The binder covered a patch of bacterial translation initiation factor IF-1, from Verrucomicrobiota, where several strands meet their neighboring loops. This surface offers an isoleucine, valines and a tyrosine for hydrophobic packing, alongside more polar residues.

The target sequence: MSRPGHIEEDGIVCEVRSECVCVVQLANGHKLWAGISRRDAGKQRLAVGDRVRVEISVYDVSRGRIVMPVRRETSDDI

The starting minibinder, 82 residues long: PSKEELAKRVVDIIVSSLRRSGEPVSEEQKKFLYEFLLEVLGNKDELERLLKKIQSMPEEKLARQAYELLKIAEHVAKKRRQ

Modelled complex:
């Protein structure tokens, strides 16, 4: 359940910028910068192709927060 | 002002910005946006905060945010129909 002024949407990681920051693309084609805390980054690496759920602020839709845990449904990893 | 009035004011600003950018906005799209804002923000304080933020945005930034907000609202509306 998202906070007021925020929505949760599914997206795919399309670029990894750092341990904590990636670009996520939603099904409608919208791209946004998505962050994950350093604590959570230590538990799970972000990878291109990962399916993620992102909390997006309607106050700035260019940014969001990755909701843990990250799902790897599109990854070939085992 | 009520949350409904605030939501209408936000919609008016967004639609005006889109129309200034040459983007046609239908009455159905306005309805999607209005319902989206009420659902997601849910109260006067959050709607007023958004209103203040978009009122202070430079026009170029407002146009980009407005476009993406409308597309997200349409996406959300389409998902509900499923």
């Amino acid at each position: 359940m998202s906070r007021p002024g925020h929505i949760e949407e599914d997206g795919i990681v399309c670029e990894v910028r750092s341990e904590c920051v990636c670009v996520v693309q939603l099904a409608n084609g919208h791209k946004l910068w998505a962050g994950i805390s350093r604590r959570d980054a230590g538990k799970q690496r972000l990878a291109v192709g990962d399916r993620v759920r992102v909390e997006i602020s309607v106050y700035d839709v260019s940014r969001g927060r990755i909701v843990m845990p990250v799902r790897r449904e599109t990854s070939d990893d085992i | 002002p009520s949350k409904e009035e605030l939501a209408k004011r936000v919609v008016d600003i967004i639609v005006s910005s889109l129309r200034r950018s040459g983007e046609p906005v239908s009455e159905e799209q306005k309805k999607f946006l209005y319902e989206f804002l009420l659902e997601v923000l849910g109260n006067k304080d959050e709607l007023e905060r958004l209103l203040k933020k978009i009122q202070s945005m430079p026009e170029e930034k407002l146009a980009r945010q407005a476009y993406e907000l409308l597309k997200i609202a349409e996406h959300v509306a389409k998902k509900r129909r499923q």

All structures and effects here come from computer prediction, and real binding may differ.

At the outset, binder helix 2 lay against target G5, H6, I7, V58 and Y59. Helix 3 gathered around target Y59, while helix 4 reached from target D60 and V61 past H30 to E9. Substitutions always refer to the binder, and each variant was compared with the parent sequence, the best design up to that point.

## Positions 40, 46, 53 and 72

The first variant, V40M, E46P, K53R and I72L, was predicted to be damaging. M40 kept the backbone hydrogen bond to target G5 but lost valine's packing on G5, H6 and I7, and L72 left target H30 and V61 for I7. P46 gave up a side-chain hydrogen bond to target Y59, while R53 gained one to its backbone. Lost packing may explain the result, and the starting design remained the parent.

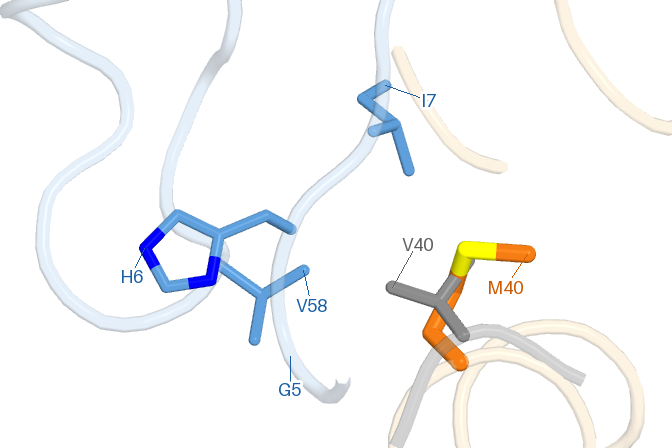
V40M near target G5, H6, I7 and V58, with the old side chain gray, the new one orange and target residues blue. Each close-up shows one of several predicted models, with close polar atoms joined by dashes; the discussion ignores those that don't recur across predictions.

## Position 75

With H75M, predicted affinity rose. In helix 4, histidine had hydrogen-bonded to target E9 and rested on N28; methionine packed against E9, L26 and N28. A flexible, nonpolar chain reaching the leucine was apparently worth more than the hydrogen bond. M75 was carried forward.

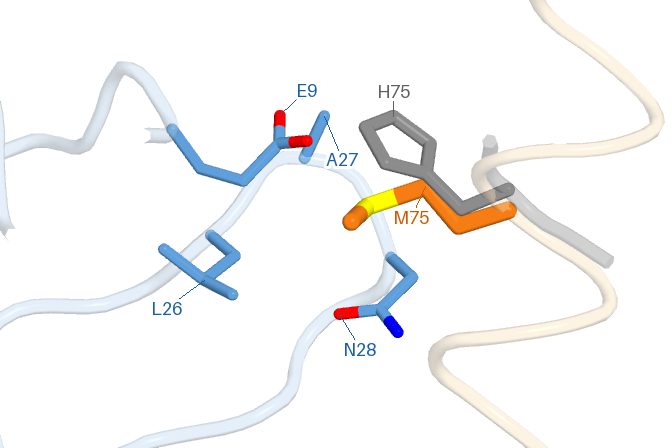
H75M beside target E9, L26, A27 and N28.

## Positions 41 and 68

L41A with E68Y decreased predicted affinity, and both were dropped. In helix 2, leucine had covered target G5, V58 and Y59, whereas alanine only grazed P4 and G5. Y68 still lay on target H30 and V61 but lacked glutamate's hydrogen bond to H30. Either loss could have outweighed the new contacts of binder V40 and L50 with target V58.

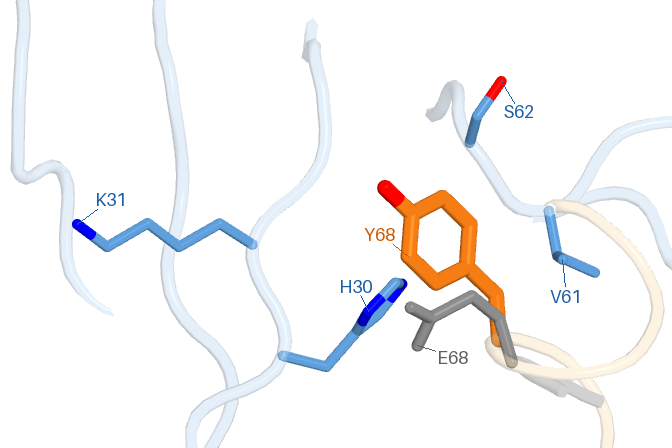
E68Y beside target H30, K31, V61 and S62.

## Positions 40, 50, 53 and 68

Predicted affinity fell sharply with V40W, L50F, K53Y and E68L, so the parent stayed. W40 lost packing on target G5 and H6, and L68 lost the hydrogen bond to H30. F50 reached target V58 and Y53 bonded to the Y59 backbone, but binder L41, E46 and R49 all lost contacts with that tyrosine. The added aromatic rings may have crowded the site.

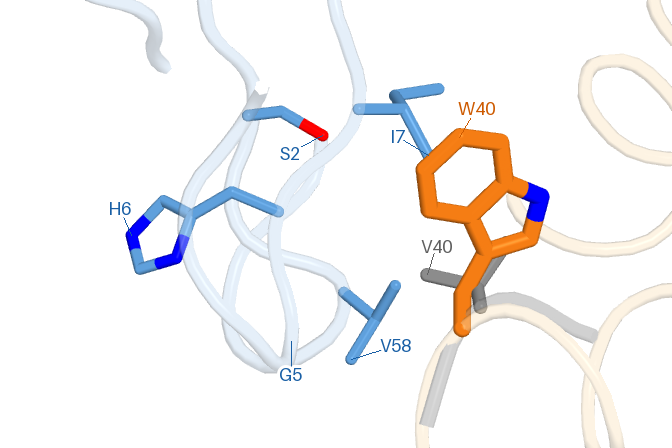
V40W with target S2, G5, H6, I7 and V58.

## Positions 59, 65, 68 and 79

E59P, Q65F, E68A and K79R, all in helix 4, were together predicted to be advantageous and entered the parent sequence. F65 traded glutamine's hydrogen bonds to target D60 and V61 for packing on V58, a natural partner for a nonpolar ring. A68 largely withdrew from target H30 and V61, R79 preserved the salt bridge to E9, and binder position 59 had no lasting contact either way. The gain could not be assigned to one substitution.

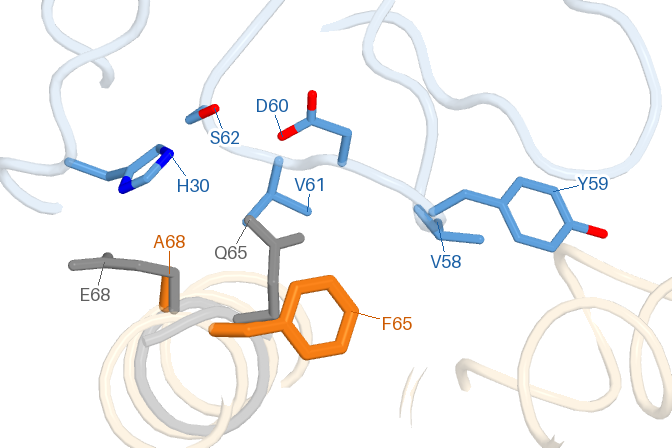
Q65F and E68A with target H30, V58, Y59, D60, V61 and S62.

## Positions 36, 46, 50 and 53

F36L, E46D, L50I and K53R lowered predicted affinity and were not kept. Phenylalanine had spanned target I7 and V58, but the smaller leucine reached only I7. At target Y59, D46 retained just its backbone hydrogen bond, and R53 added a bond to the tyrosine's backbone. I50 picked up target V58, perhaps too little to replace the missing ring.

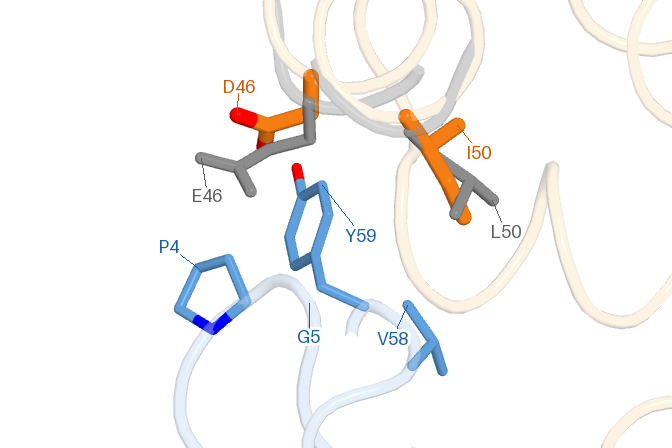
E46D and L50I near target P4, G5, V58 and Y59.

## Position 41

L41K alone was predicted to be severely damaging and was discarded. Leucine had packed on target V58 and Y59; with lysine, the binder could no longer be placed reliably on the target. Burying a charge against those hydrophobic side chains was probably too costly.

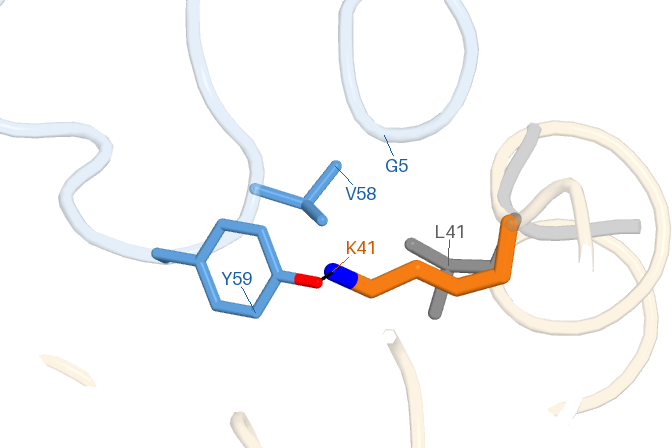
L41K near target G5, V58 and Y59.

## Positions 40 and 69

For V40L with L69W, predicted affinity decreased, leaving the parent unchanged. L40 shifted its packing from target G5 and H6 toward V58. W69 packed on target V58 and V61, which leucine had only brushed, and hydrogen-bonded to the V58 backbone. Binder F36 and F65 both lost that valine, suggesting that the larger residues displaced existing contacts.

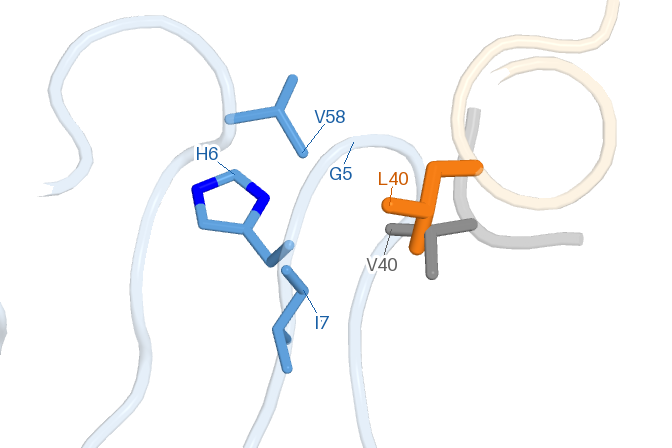
V40L beside target G5, H6, I7 and V58.

## Positions 46 and 68

E46D with A68D increased predicted affinity, and this variant became the parent sequence. D68 packed on target H30, which alanine had scarcely reached, and a short acidic side chain plausibly suits a histidine neighbor. D46 kept its backbone hydrogen bond to target Y59 but lost the side-chain one. The contacts pointed toward D68, although it was not tested alone.

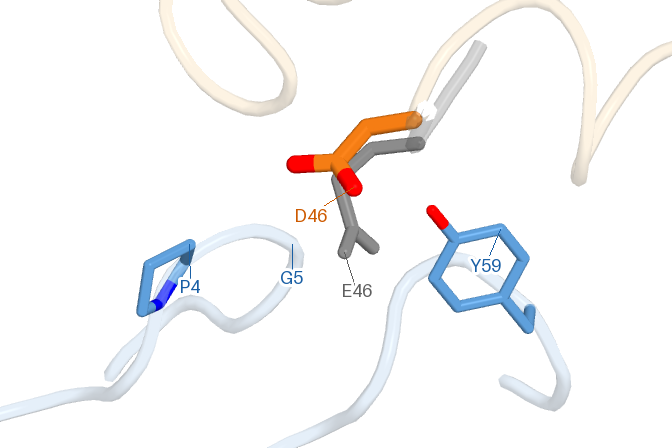
E46D near target P4, G5 and Y59.

## Positions 41 and 46

L41W and D46G were predicted to be damaging as a pair and were set aside. W41 kept target V58 and Y59, adding packing on G5 and a hydrogen bond to Y59, and G46 retained its backbone bond. However, binder V40 lost target H6 and I7, and F65 lost V58. Tryptophan may have pushed its neighbors away, or glycine may have loosened helix 3.

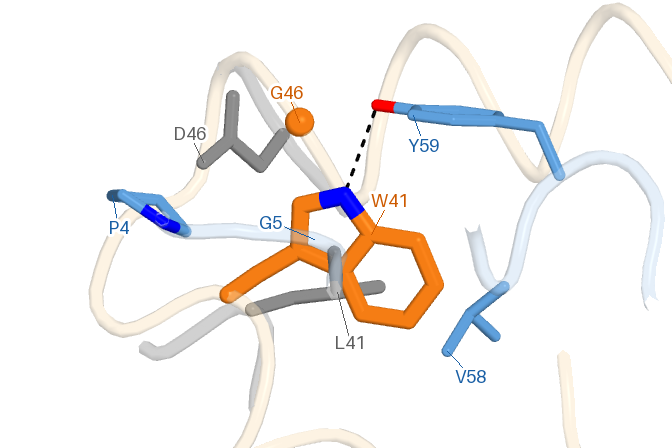
L41W and D46G with target P4, G5, V58 and Y59.

## Position 71

K71R was predicted to be tolerated, with no clear gain, so lysine stayed. Arginine kept this helix 4 position's backbone hydrogen bond to target N28 and added a bond to the N28 backbone, while binder V40 lost target H6. The two long, basic side chains appeared interchangeable.

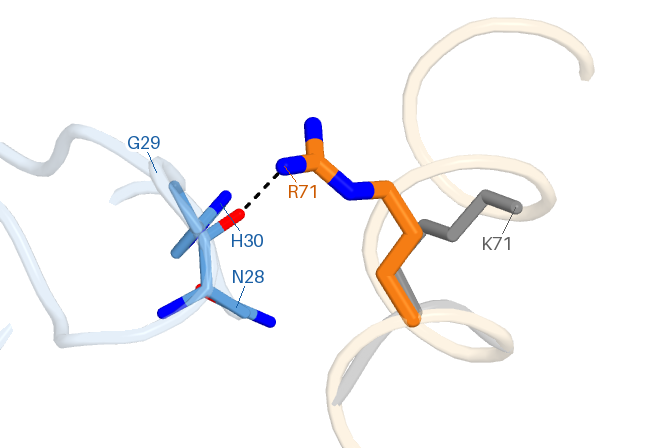
K71R beside target N28, G29 and H30.

## Positions 36 and 69

Predicted affinity fell with F36K and L69A, and neither was retained. K36 made no stable contact where phenylalanine had covered target I7 and V58, and A69 only grazed V61. Contacts shifted elsewhere too, but since L69 had contributed little packing, losing the ring seemed the likelier cause.

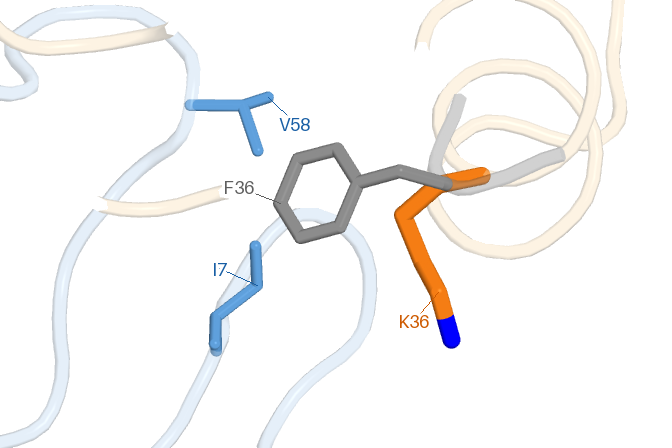
F36K near target I7 and V58.

## Position 24

P24E left predicted affinity essentially unchanged and was not adopted. Neither proline nor glutamate in this binder loop had any steady contact with the target, which fits the neutral result.

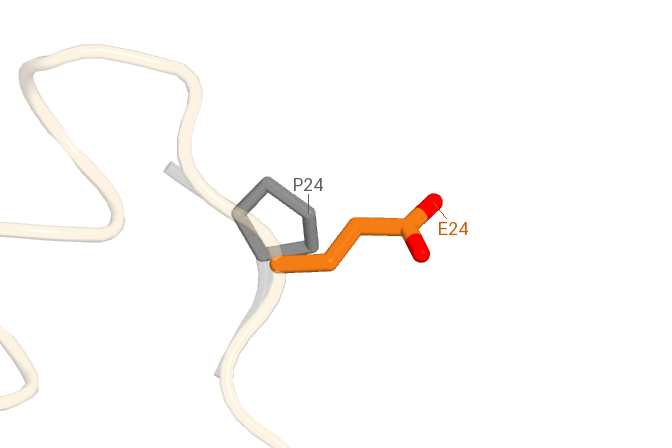
P24E, with no target residue near enough to be drawn.

## Positions 40, 50, 68 and 79

V40K, L50G, D68V and R79V brought a large fall in predicted affinity and were rejected. No dependable binding arrangement emerged. The set placed a charge where valine had met target I7 and V58, removed a side chain from Y59, took the acid away from H30 and eliminated the partner of E9. Any of these could have contributed.

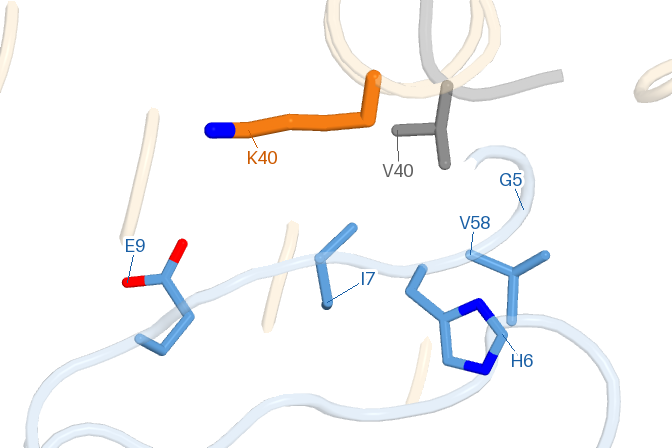
V40K with target G5, H6, I7, E9 and V58.

## Position 71 again

K71L decreased predicted affinity, so the parent kept lysine. The backbone hydrogen bond to target N28 survived, and the contacts offered no explanation. Since arginine was tolerated, this position may prefer a long, positively charged side chain.

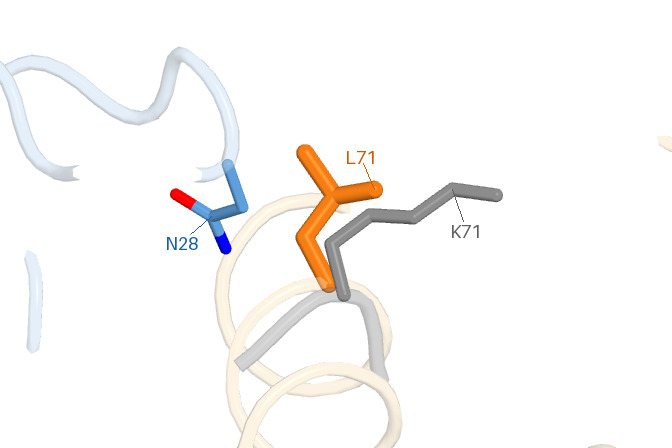
K71L beside target N28.

## Position 69

L69I was predicted to be tolerated but brought no benefit, and leucine remained. Both isomers made only glancing contact with target V58 and V61. Binder F65 lost its packing on target V58 and Y59, apparently at little cost.

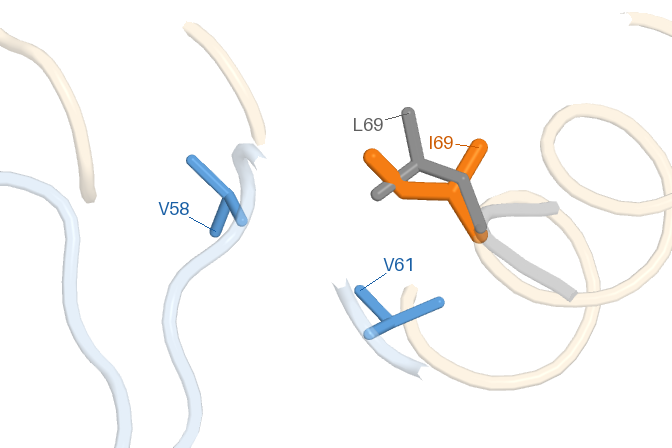
L69I near target V58 and V61.

## Positions 36, 65, 69 and 71

F36M, F65I, L69H and K71R were predicted to be strongly damaging and were not carried forward. M36 held target I7 but lost V58, and I65 gave up V58 and Y59, only skimming V61. H69 packed on both target valines and bonded to the V58 backbone, while R71 added contacts with N28 and H30. Removing both phenylalanines and bringing a polar ring against the valines may have outweighed those gains.

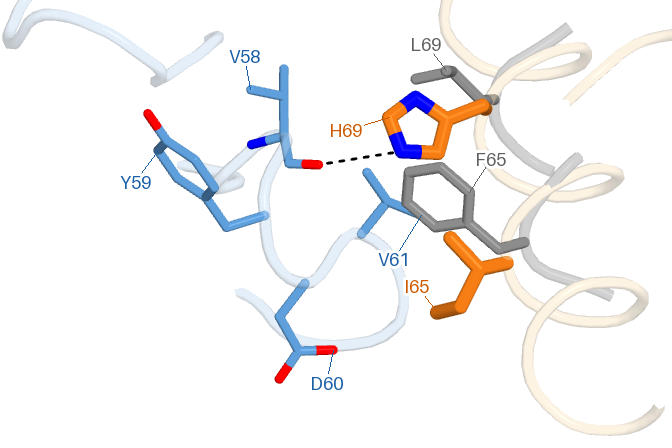
F65I and L69H with target V58, Y59, D60 and V61.

## Positions 61 and 76

With K61R and V76I in helix 4, predicted affinity rose, and both were kept. Binder position 61 had no steady target contact before or after. V76 had lightly touched target E9, and the larger I76 also brushed I7. Such faint contacts did not clearly account for the gain.

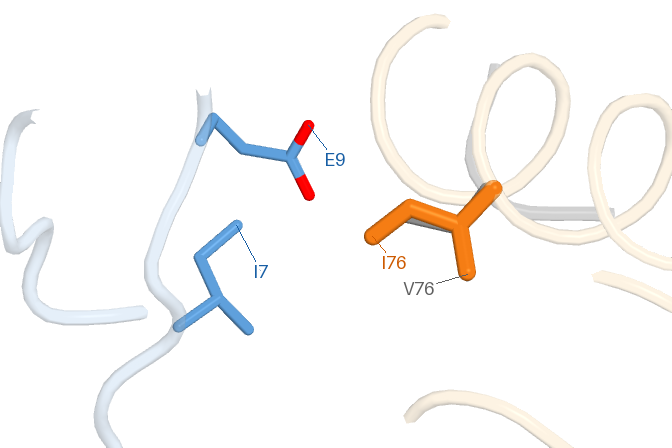
V76I near target I7 and E9.

## What the target favors

That variant was the best overall, with a confidently modelled interface and predicted affinity far above the start. It carried E46D, E59P, K61R, Q65F, E68D, H75M, V76I and K79R.

The final sequence: PSKEELAKRVVDIIVSSLRRSGEPVSEEQKKFLYEFLLEVLGNKDDLERLLKKIQSMPPERLARFAYDLLKIAEMIAKRRRQ

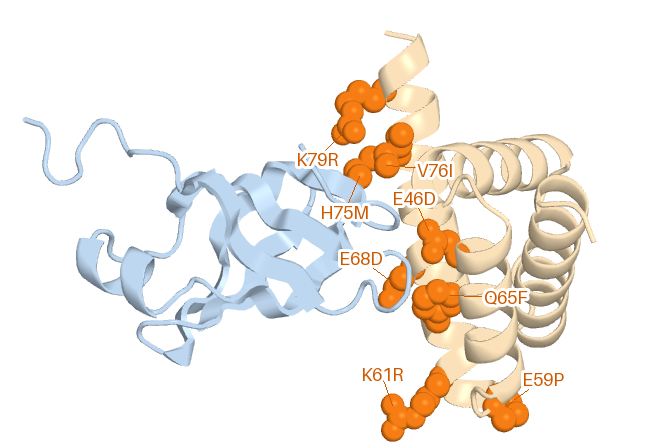
The final complex, with the target pale blue, the binder pale orange and side chains that differ from the start as orange spheres.

The predictions favor a closely fitted hydrophobic center on target I7, V58 and Y59. On the binder, that means an aromatic F36, a compact V40 with its backbone bonded to target G5, and a medium-sized nonpolar L41, with F65 alongside. Target Y59 is further enclosed by binder R49, L50 and K53 and by a backbone hydrogen bond from position 46.

Along helix 4, the favored design has a short acid at 68 against target H30, I72 on target H30 and V61, a basic residue at 71 beside target N28, methionine at 75 over target E9 and N28, and a positive charge at 79 paired with E9.

The predictions argue against charge in the hydrophobic center, most clearly at binder position 41. Variants that replaced F36, enlarged V40 or put tryptophan at 41 or 69 also fared worse, although always with other substitutions present. Extra hydrogen bonds alone were no guarantee of higher predicted affinity.